# Side-chain requirements of a minibinder against a histidine phosphatase family protein

The surface covered by the binder combines a polar patch around a histidine, a largely nonpolar stretch of loop, and a helix bearing acidic side chains. It belongs to a histidine phosphatase family protein from Actinomycetota, and the sequence used here may represent a single domain. All structures and outcomes below are predictions from a structural model, unverified by experiment.

Target sequence: MPLYLVRHAKAGSRHDFDGDDRDRPLTNSGRKQAAVLAERLSAVTPTVILSSPYLRCVETVEPLAIAIAAQVQTDERLAEFLESSSATGLARLLDVLRQLPDRAVVCSHGDVIPAIVESLADQGMRIDGTPQWGKASVWVLDRDDKQFVSARSWAPPVID

Starting binder sequence: DAIEMLEEIADEISIAIRNVEWLKRKYRGVSGELQEQFDEVLRRLYAARGAVEEAIQILSRHA

The two are predicted to dock like this:
């Protein structure tokens, strides 16, 4: 029934990274977050793992993929939005989400996930609890017959 | 690392912005005065994030 939307875990500094931003990796703290997420999400028996092709997103869900013997499938529509194309791209992305199997795990970015959640809320989806938007947070979107009816979020793993 | 700390602060401000936008949605139609006050909070949060980003640029020039 539900979908799981994951914001990628902590990544290295944008300003200190010398290279293509698509290749900017998780920090050590982010990798620890990814390991905790693998434990939490394994428990919900994921059916498919879909991710933005950006390395930080793939790395966030790769430990889960290993734990359940699955592969991370990538989709460019989950990459960070360009502001000028966000409305059309969002509508197409929502259609993709409606067609995903139950318990799909979807990893994306800090601008994409709020756009999804807020758009669905504007269409009538109920938000339960206090929203969590941080890196490595998880939104659980409950569906009824391919309609998103409610959502709640998990706080990011706390790493010392 | 000051730049890394400032980037984390910018992300925290972005999260606060999202929470105020969520409050605007939740309380839509309750009071125009309330909506105007939420808009003022948003303006100040955007300004603060911009200032943080400027501080990062200044530090990057001195690195």
């Amino acid at each position: 029934m539900p979908l799981y939307l994951v914001r990628h875990a902590k990544a290295g500094s944008r300003h200190d990274f010398d290279g293509d931003d698509r290749d900017r990796p998780l920090t050590n703290s982010g990798r620890k977050q990814a390991a905790v997420l693998a434990e939490r999400l394994s428990a919900v028996t994921p059916t498919v793992i879909l991710s933005s092709p950006y390395l930080r997103c793939v790395e966030t869900v790769e430990p889960l993929a290993i734990a359940i013997a699955a592969q991370v499938q990538t989709d460019e529509r989950l990459a960070e939005f360009l502001e000028s194309s966000s409305a059309t791209g969002l509508a197409r992305l929502l259609d993709v989400l409606r067609q995903l199997p139950d318990r799909a795990v979807v990893c994306s970015h800090g601008d994409v996930i709020p756009a999804i959640v807020e758009s669905l809320a504007d269409q009538g989806m109920r938000i339960d609890g206090t929203p969590q938007w941080g890196k490595a947070s998880v939104w659980v979107l409950d569906r009824d017959d391919k309609q998103f009816v409610s959502a709640r979020s998990w706080a990011p793993p706390v790493i010392d | 690392d000051a730049i890394e700390m400032l980037e984390e602060i910018a992300d925290e401000i972005s999260i606060a912005i999202r929470n105020v936008e969520w409050l605007k949605r939740k309380y839509r139609g309750v009071s125009g005065e309330l909506q105007e006050q939420f808009d003022e909070v948003l303006r100040r949060l955007y300004a603060a994030r911009g200032a943080v980003e400027e501080a990062i640029q200044i530090l990057s020039r001195h690195a």

The 63-residue minibinder meets the target mainly through its first helix, with a smaller contribution from the second. Each mutant is made from the running best, initially the starting design, and ranked against it.

## 1. Glu21Arg

Glu21, on the binder's first helix, lies close to the like-charged Glu118 of the target. In predicted binding, the Glu21Arg mutant outperforms the running best. Arg21 forms a salt bridge with Glu118, so the gain probably comes from turning repulsion into attraction. The swap is carried forward.

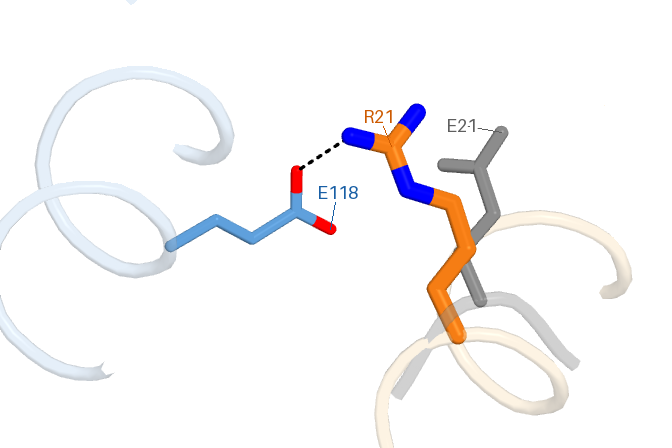
Glu21Arg beside target Glu118, with the old side chain in gray, the new one in orange and the target residue in blue. These views use one predicted model apiece and draw its polar contacts as dashes; the text counts only contacts that most of the models share.

## 2. Asp1Asn+Glu7Leu

The binder's terminal Asp1 sits near the like-charged target Asp16, while its first-helix Glu7 hydrogen-bonds to target Ser13 and His15 and to the backbone of Arg14 and His15. Checked in silico, the pair looks like a severe downgrade. No reliable bound arrangement emerges. Leucine's side chain cannot make hydrogen bonds, which is a plausible cause, although the effects of the two swaps are not separated. Neither is kept.

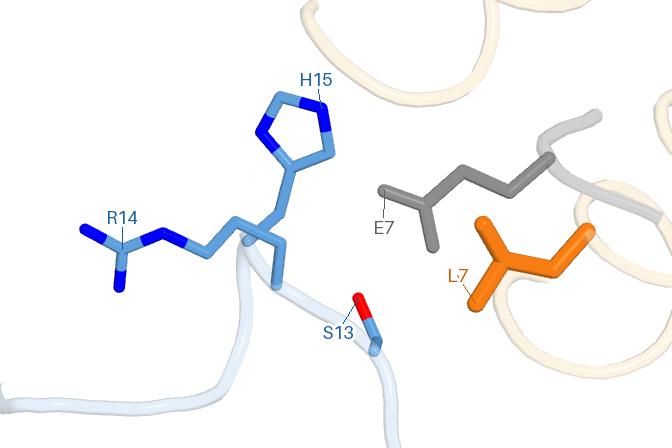
Glu7Leu with target Ser13, Arg14 and His15.

## 3. Ile56Gln

Ile56, on the binder's second helix, rests against target His15. The modelled interface after Ile56Gln is plausibly less stable. Gln56 still touches His15, and binder Arg25 gains a hydrogen bond to the backbone of target Ala121, but binder Glu7 loses its hydrogen bonds to His15. Isoleucine may help hold the histidine in position for Glu7, and it stays.

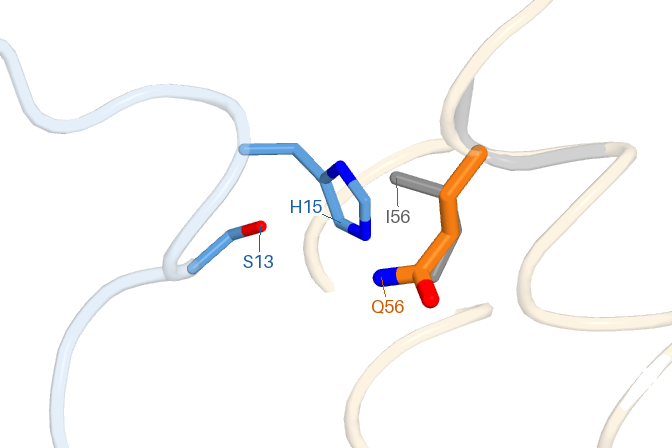
Ile56Gln with target Ser13 and His15, the old binder superimposed on the new pose.

## 4. Trp22Tyr

Trp22, on the binder's first helix, lies against Ile127 and Pro131 in a target loop. Introducing Trp22Tyr leaves predicted affinity about the same. Tyrosine covers the same residues, suggesting that a smaller aromatic ring suffices for this nonpolar surface. The running best is unchanged.

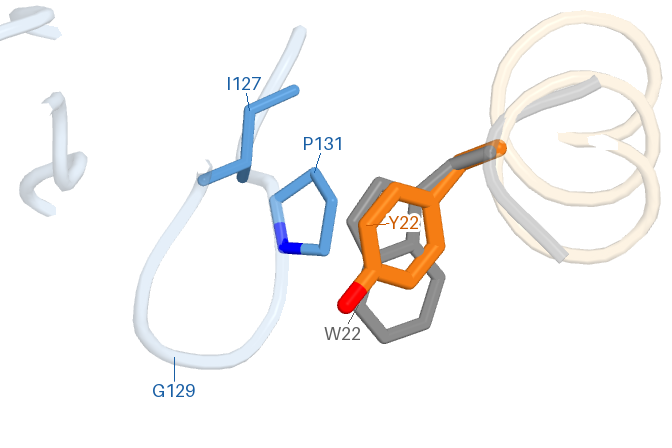
Trp22Tyr with target Ile127, Gly129 and Pro131.

## 5. Asp11Leu

Asp11, on the binder's first helix, forms a salt bridge with target Arg7. In essence, Asp11Leu pushes predicted binding sharply downward. The model can no longer place the binder with confidence. Leucine probably leaves Arg7 facing a nonpolar group with no compensating charge, and the swap is discarded.

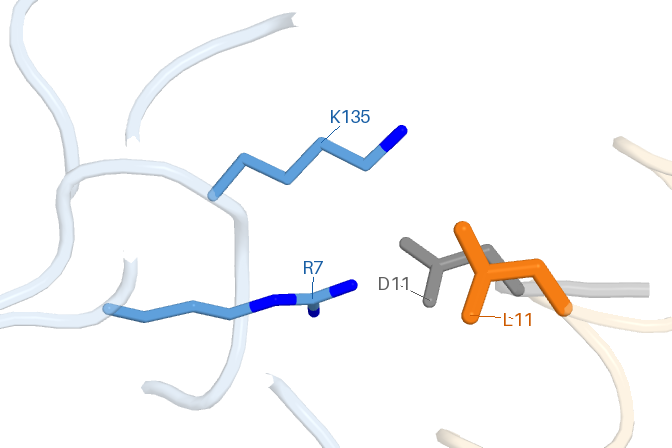
Asp11Leu with target Arg7 and Lys135.

## 6. Arg25His

Arg25, late in the binder's first helix, leans on target Ala121 and forms a salt bridge with target Asp122. The Arg25His mutant's computed binding falls far below that of the running best. His25 only grazes Asp122. Being shorter and mostly uncharged, histidine likely lacks both the reach and the charge needed here, so Arg25 remains.

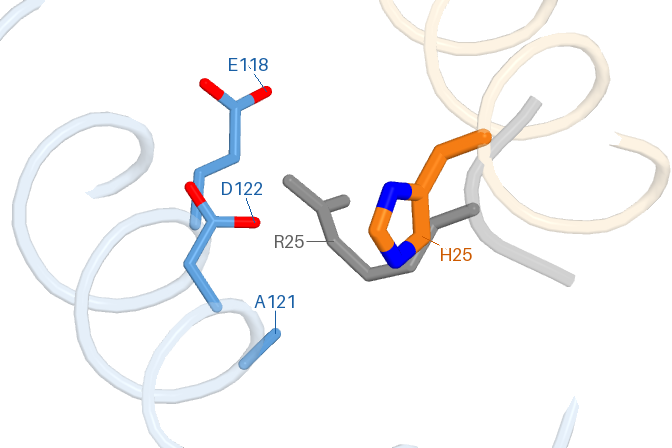
Arg25His with target Glu118, Ala121 and Asp122.

## 7. Arg21His

Binder Arg21 pairs with target Glu118. Evaluated computationally, Arg21His looks like a downgrade. His21 makes no lasting contact with the target, and binder Arg25 ceases to rest on target Ala121. The missing salt bridge is the simplest explanation, and arginine is retained.

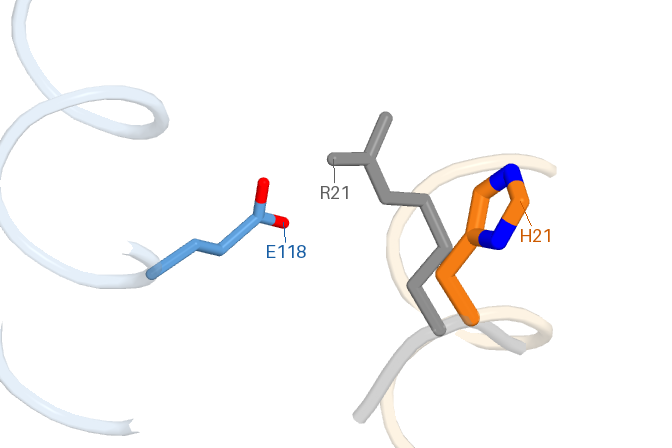
Arg21His beside target Glu118.

## 8. Trp22Tyr+Ser60Val

Binder Trp22 covers target Ile127 and Pro131, whereas Ser60, on the binder's second helix, only brushes target His15. After both swaps, the predicted interface is plausibly more stable. Tyr22 preserves the loop contacts, and Val60 settles against His15. Because Trp22Tyr alone makes little difference on the same background, the gain likely comes from valine offering the histidine ring a nonpolar surface. Both swaps enter the running best.

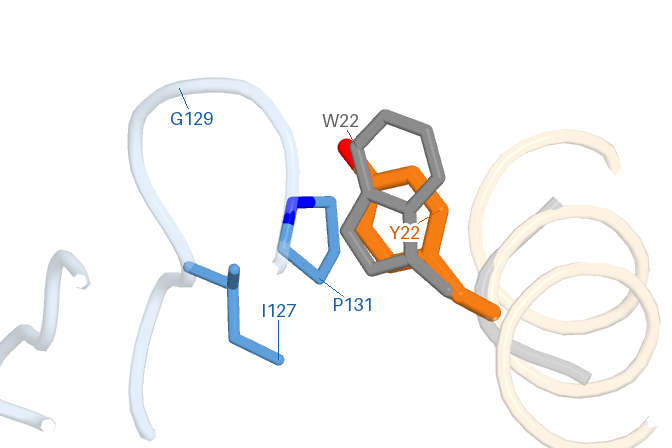
Trp22Tyr with target Ile127, Gly129 and Pro131.

## 9. Arg21Gln

Binder Arg21 still forms its salt bridge with target Glu118. Introducing Arg21Gln lowers the expected affinity. Gln21 finds no steady partner, and although binder Arg25 now bridges to Glu118, this apparently does not compensate. With glutamate, histidine and glutamine each ranking below arginine, the position seems to reward a positive charge beyond mere relief from repulsion. Arg21 stays.

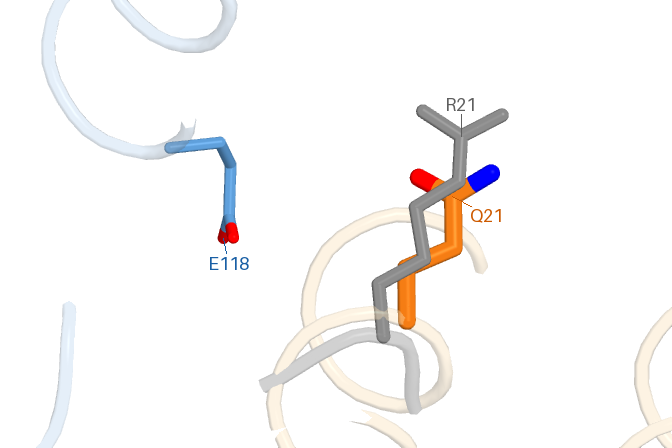
Arg21Gln beside target Glu118.

## 10. Ala63Arg

Ala63, the binder's last residue, lies beyond the second helix and has no persistent contact with the target. In short, Ala63Arg moves computed binding upward. Arg63 forms a salt bridge with target Asp16 and a hydrogen bond to the backbone of target His15. Binder Ile3 and Glu7 also gain packing against target His15 and Arg14, respectively. The long, positive side chain probably fastens this end of the binder, and the swap is adopted.

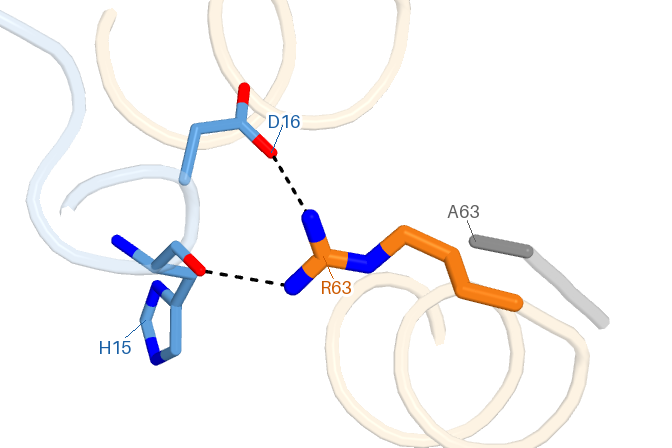
Ala63Arg with target His15 and Asp16.

## 11. Tyr22Asn

Binder Tyr22 lies across target Ile127 and Pro131. In modelled binding, the Tyr22Asn mutant underperforms the running best by a wide margin. No dependable complex is obtained. A small polar amide presumably cannot cover the nonpolar loop as either aromatic side chain does, and tyrosine is kept.

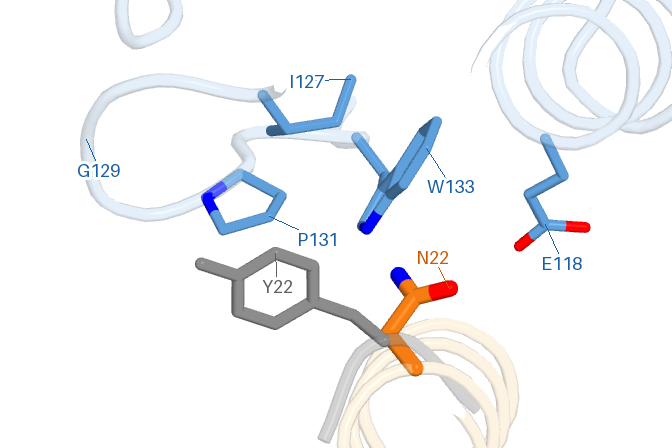
Tyr22Asn with target Glu118, Ile127, Gly129, Pro131 and Trp133.

## 12. Glu7Tyr

Binder Glu7 nestles against target Ser13, Arg14 and His15, hydrogen-bonding to both side chains and backbone in this segment. Examined in silico, Glu7Tyr looks like a major downgrade. Tyr7 still touches Arg14 and His15 and hydrogen-bonds to the latter, but the Ser13 contacts and the backbone hydrogen bonds disappear. A carboxylate can accept hydrogen bonds from several directions, which a bulky phenol probably cannot match. Glu7 is retained.

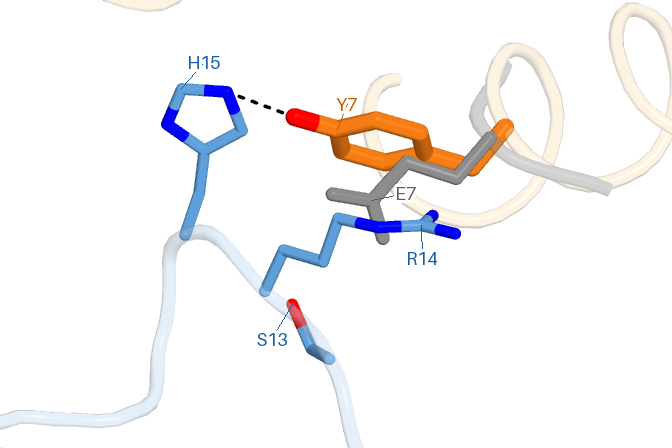
Glu7Tyr with target Ser13, Arg14 and His15.

## 13. Glu4Ala+Asp11Phe

On the binder's first helix, Glu4 has no regular target partner, while Asp11 pairs with target Arg7. The computed interface after these swaps is plausibly far less stable. The binder's placement becomes uncertain. Losing the charge opposite Arg7 would agree with the Asp11Leu result, though a contribution from Glu4Ala cannot be excluded. Both swaps are dropped.

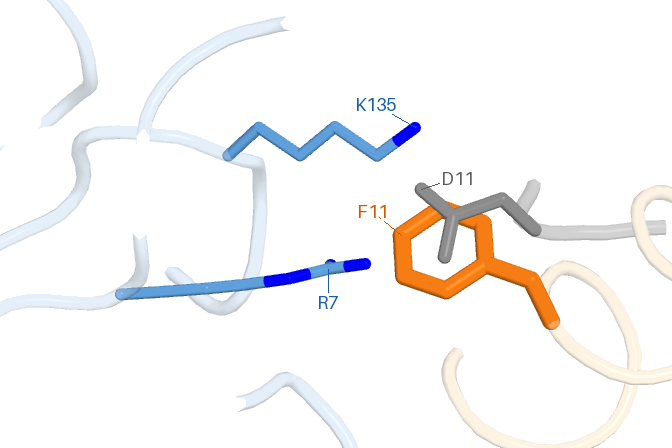
Asp11Phe with target Arg7 and Lys135.

## 14. Tyr22Gln

The ring of binder Tyr22 contacts target Ile127 and Pro131. Introducing Tyr22Gln greatly lowers predicted affinity. As with asparagine, the model settles on no trustworthy binding mode. A longer amide thus seems no substitute for a broad aromatic face, and Tyr22 remains.

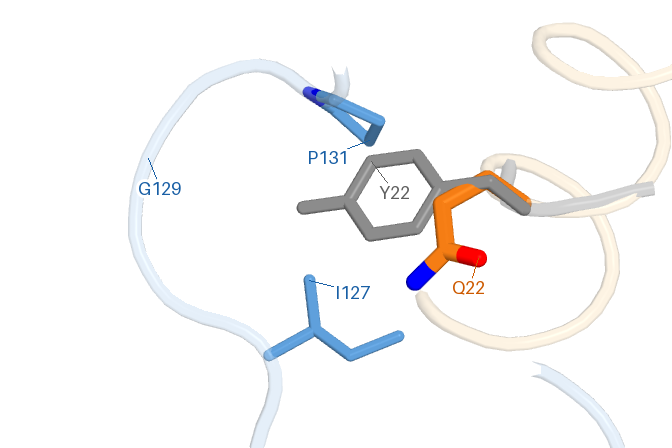
Tyr22Gln with target Ile127, Gly129 and Pro131.

## 15. Arg18Asn+Glu36Ala

Arg18, on the binder's first helix, rests on target Pro114 and Trp133, while Glu36, on its second, makes no sustained target contact. Overall, the pair pushes predicted binding upward. Asn18 touches the same target residues, and Ala36 remains unengaged. The contacts do not explain the gain, and neither swap can be credited alone. Both are carried forward.

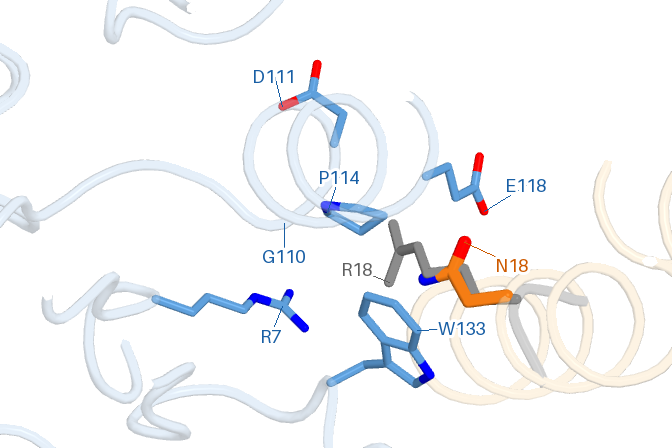
Arg18Asn with target Arg7, Gly110, Asp111, Pro114, Glu118 and Trp133.

## 16. Glu4Gln

Binder Glu4 now makes glancing contact with target Ser13. The Glu4Gln mutant's predicted binding parallels that of the running best. Gln4 sits more fully against Ser13, but the contact apparently adds little, and the swap is not adopted.

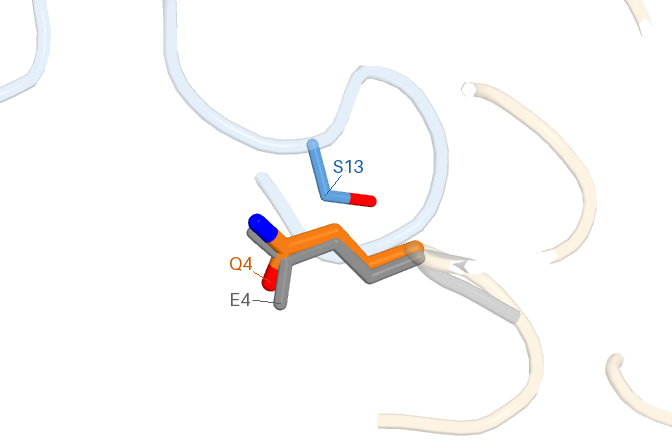
Glu4Gln beside target Ser13.

## The final design and the target's preferences

The best design overall is mutant 15, which carries Arg18Asn+Glu21Arg+Trp22Tyr+Glu36Ala+Ser60Val+Ala63Arg. It ranks far above the start in predicted binding, and its interface is modelled with confidence.

Final binder sequence: DAIEMLEEIADEISIAINNVRYLKRKYRGVSGELQAQFDEVLRRLYAARGAVEEAIQILVRHR

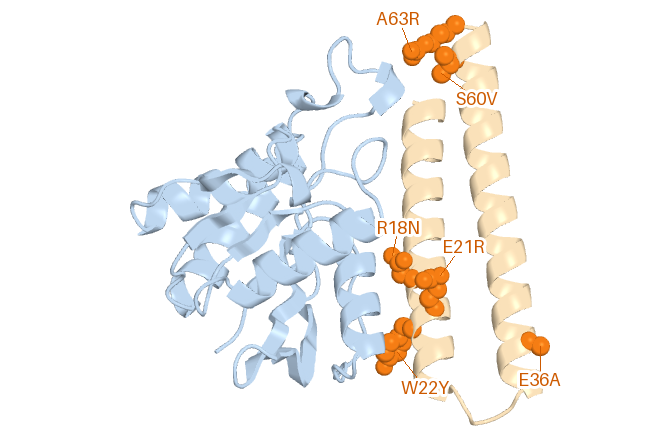
The whole final complex, with the target in pale blue, the binder in pale orange and the side chains that differ from the start as orange spheres.

The predictions favor a binder whose charges complement the target's. Binder Asp11 faces target Arg7, while arginines at binder positions 21, 25 and 63 reach target Glu118, Asp122 and Asp16, respectively. Around target His15, they favor glutamate at binder position 7 for hydrogen bonding, supported by nonpolar side chains at 56 and 60. Over target Ile127 and Pro131, binder position 22 appears to need an aromatic ring, with tyrosine and tryptophan serving about equally.

Other contacts are less well tested. Binder Ile15, Asn18 and Asn19 meet target Trp133, binder Ile3 touches target His15, and binder Arg28 pairs with target Asp122, but none of these positions is varied alone.

The predictions weigh most heavily against removing the carboxylate at binder position 7 or 11, placing a polar amide at 22, or exchanging the arginine at 25 for histidine. They also disfavor, less severely, glutamine at 56 and an acidic or neutral side chain at 21.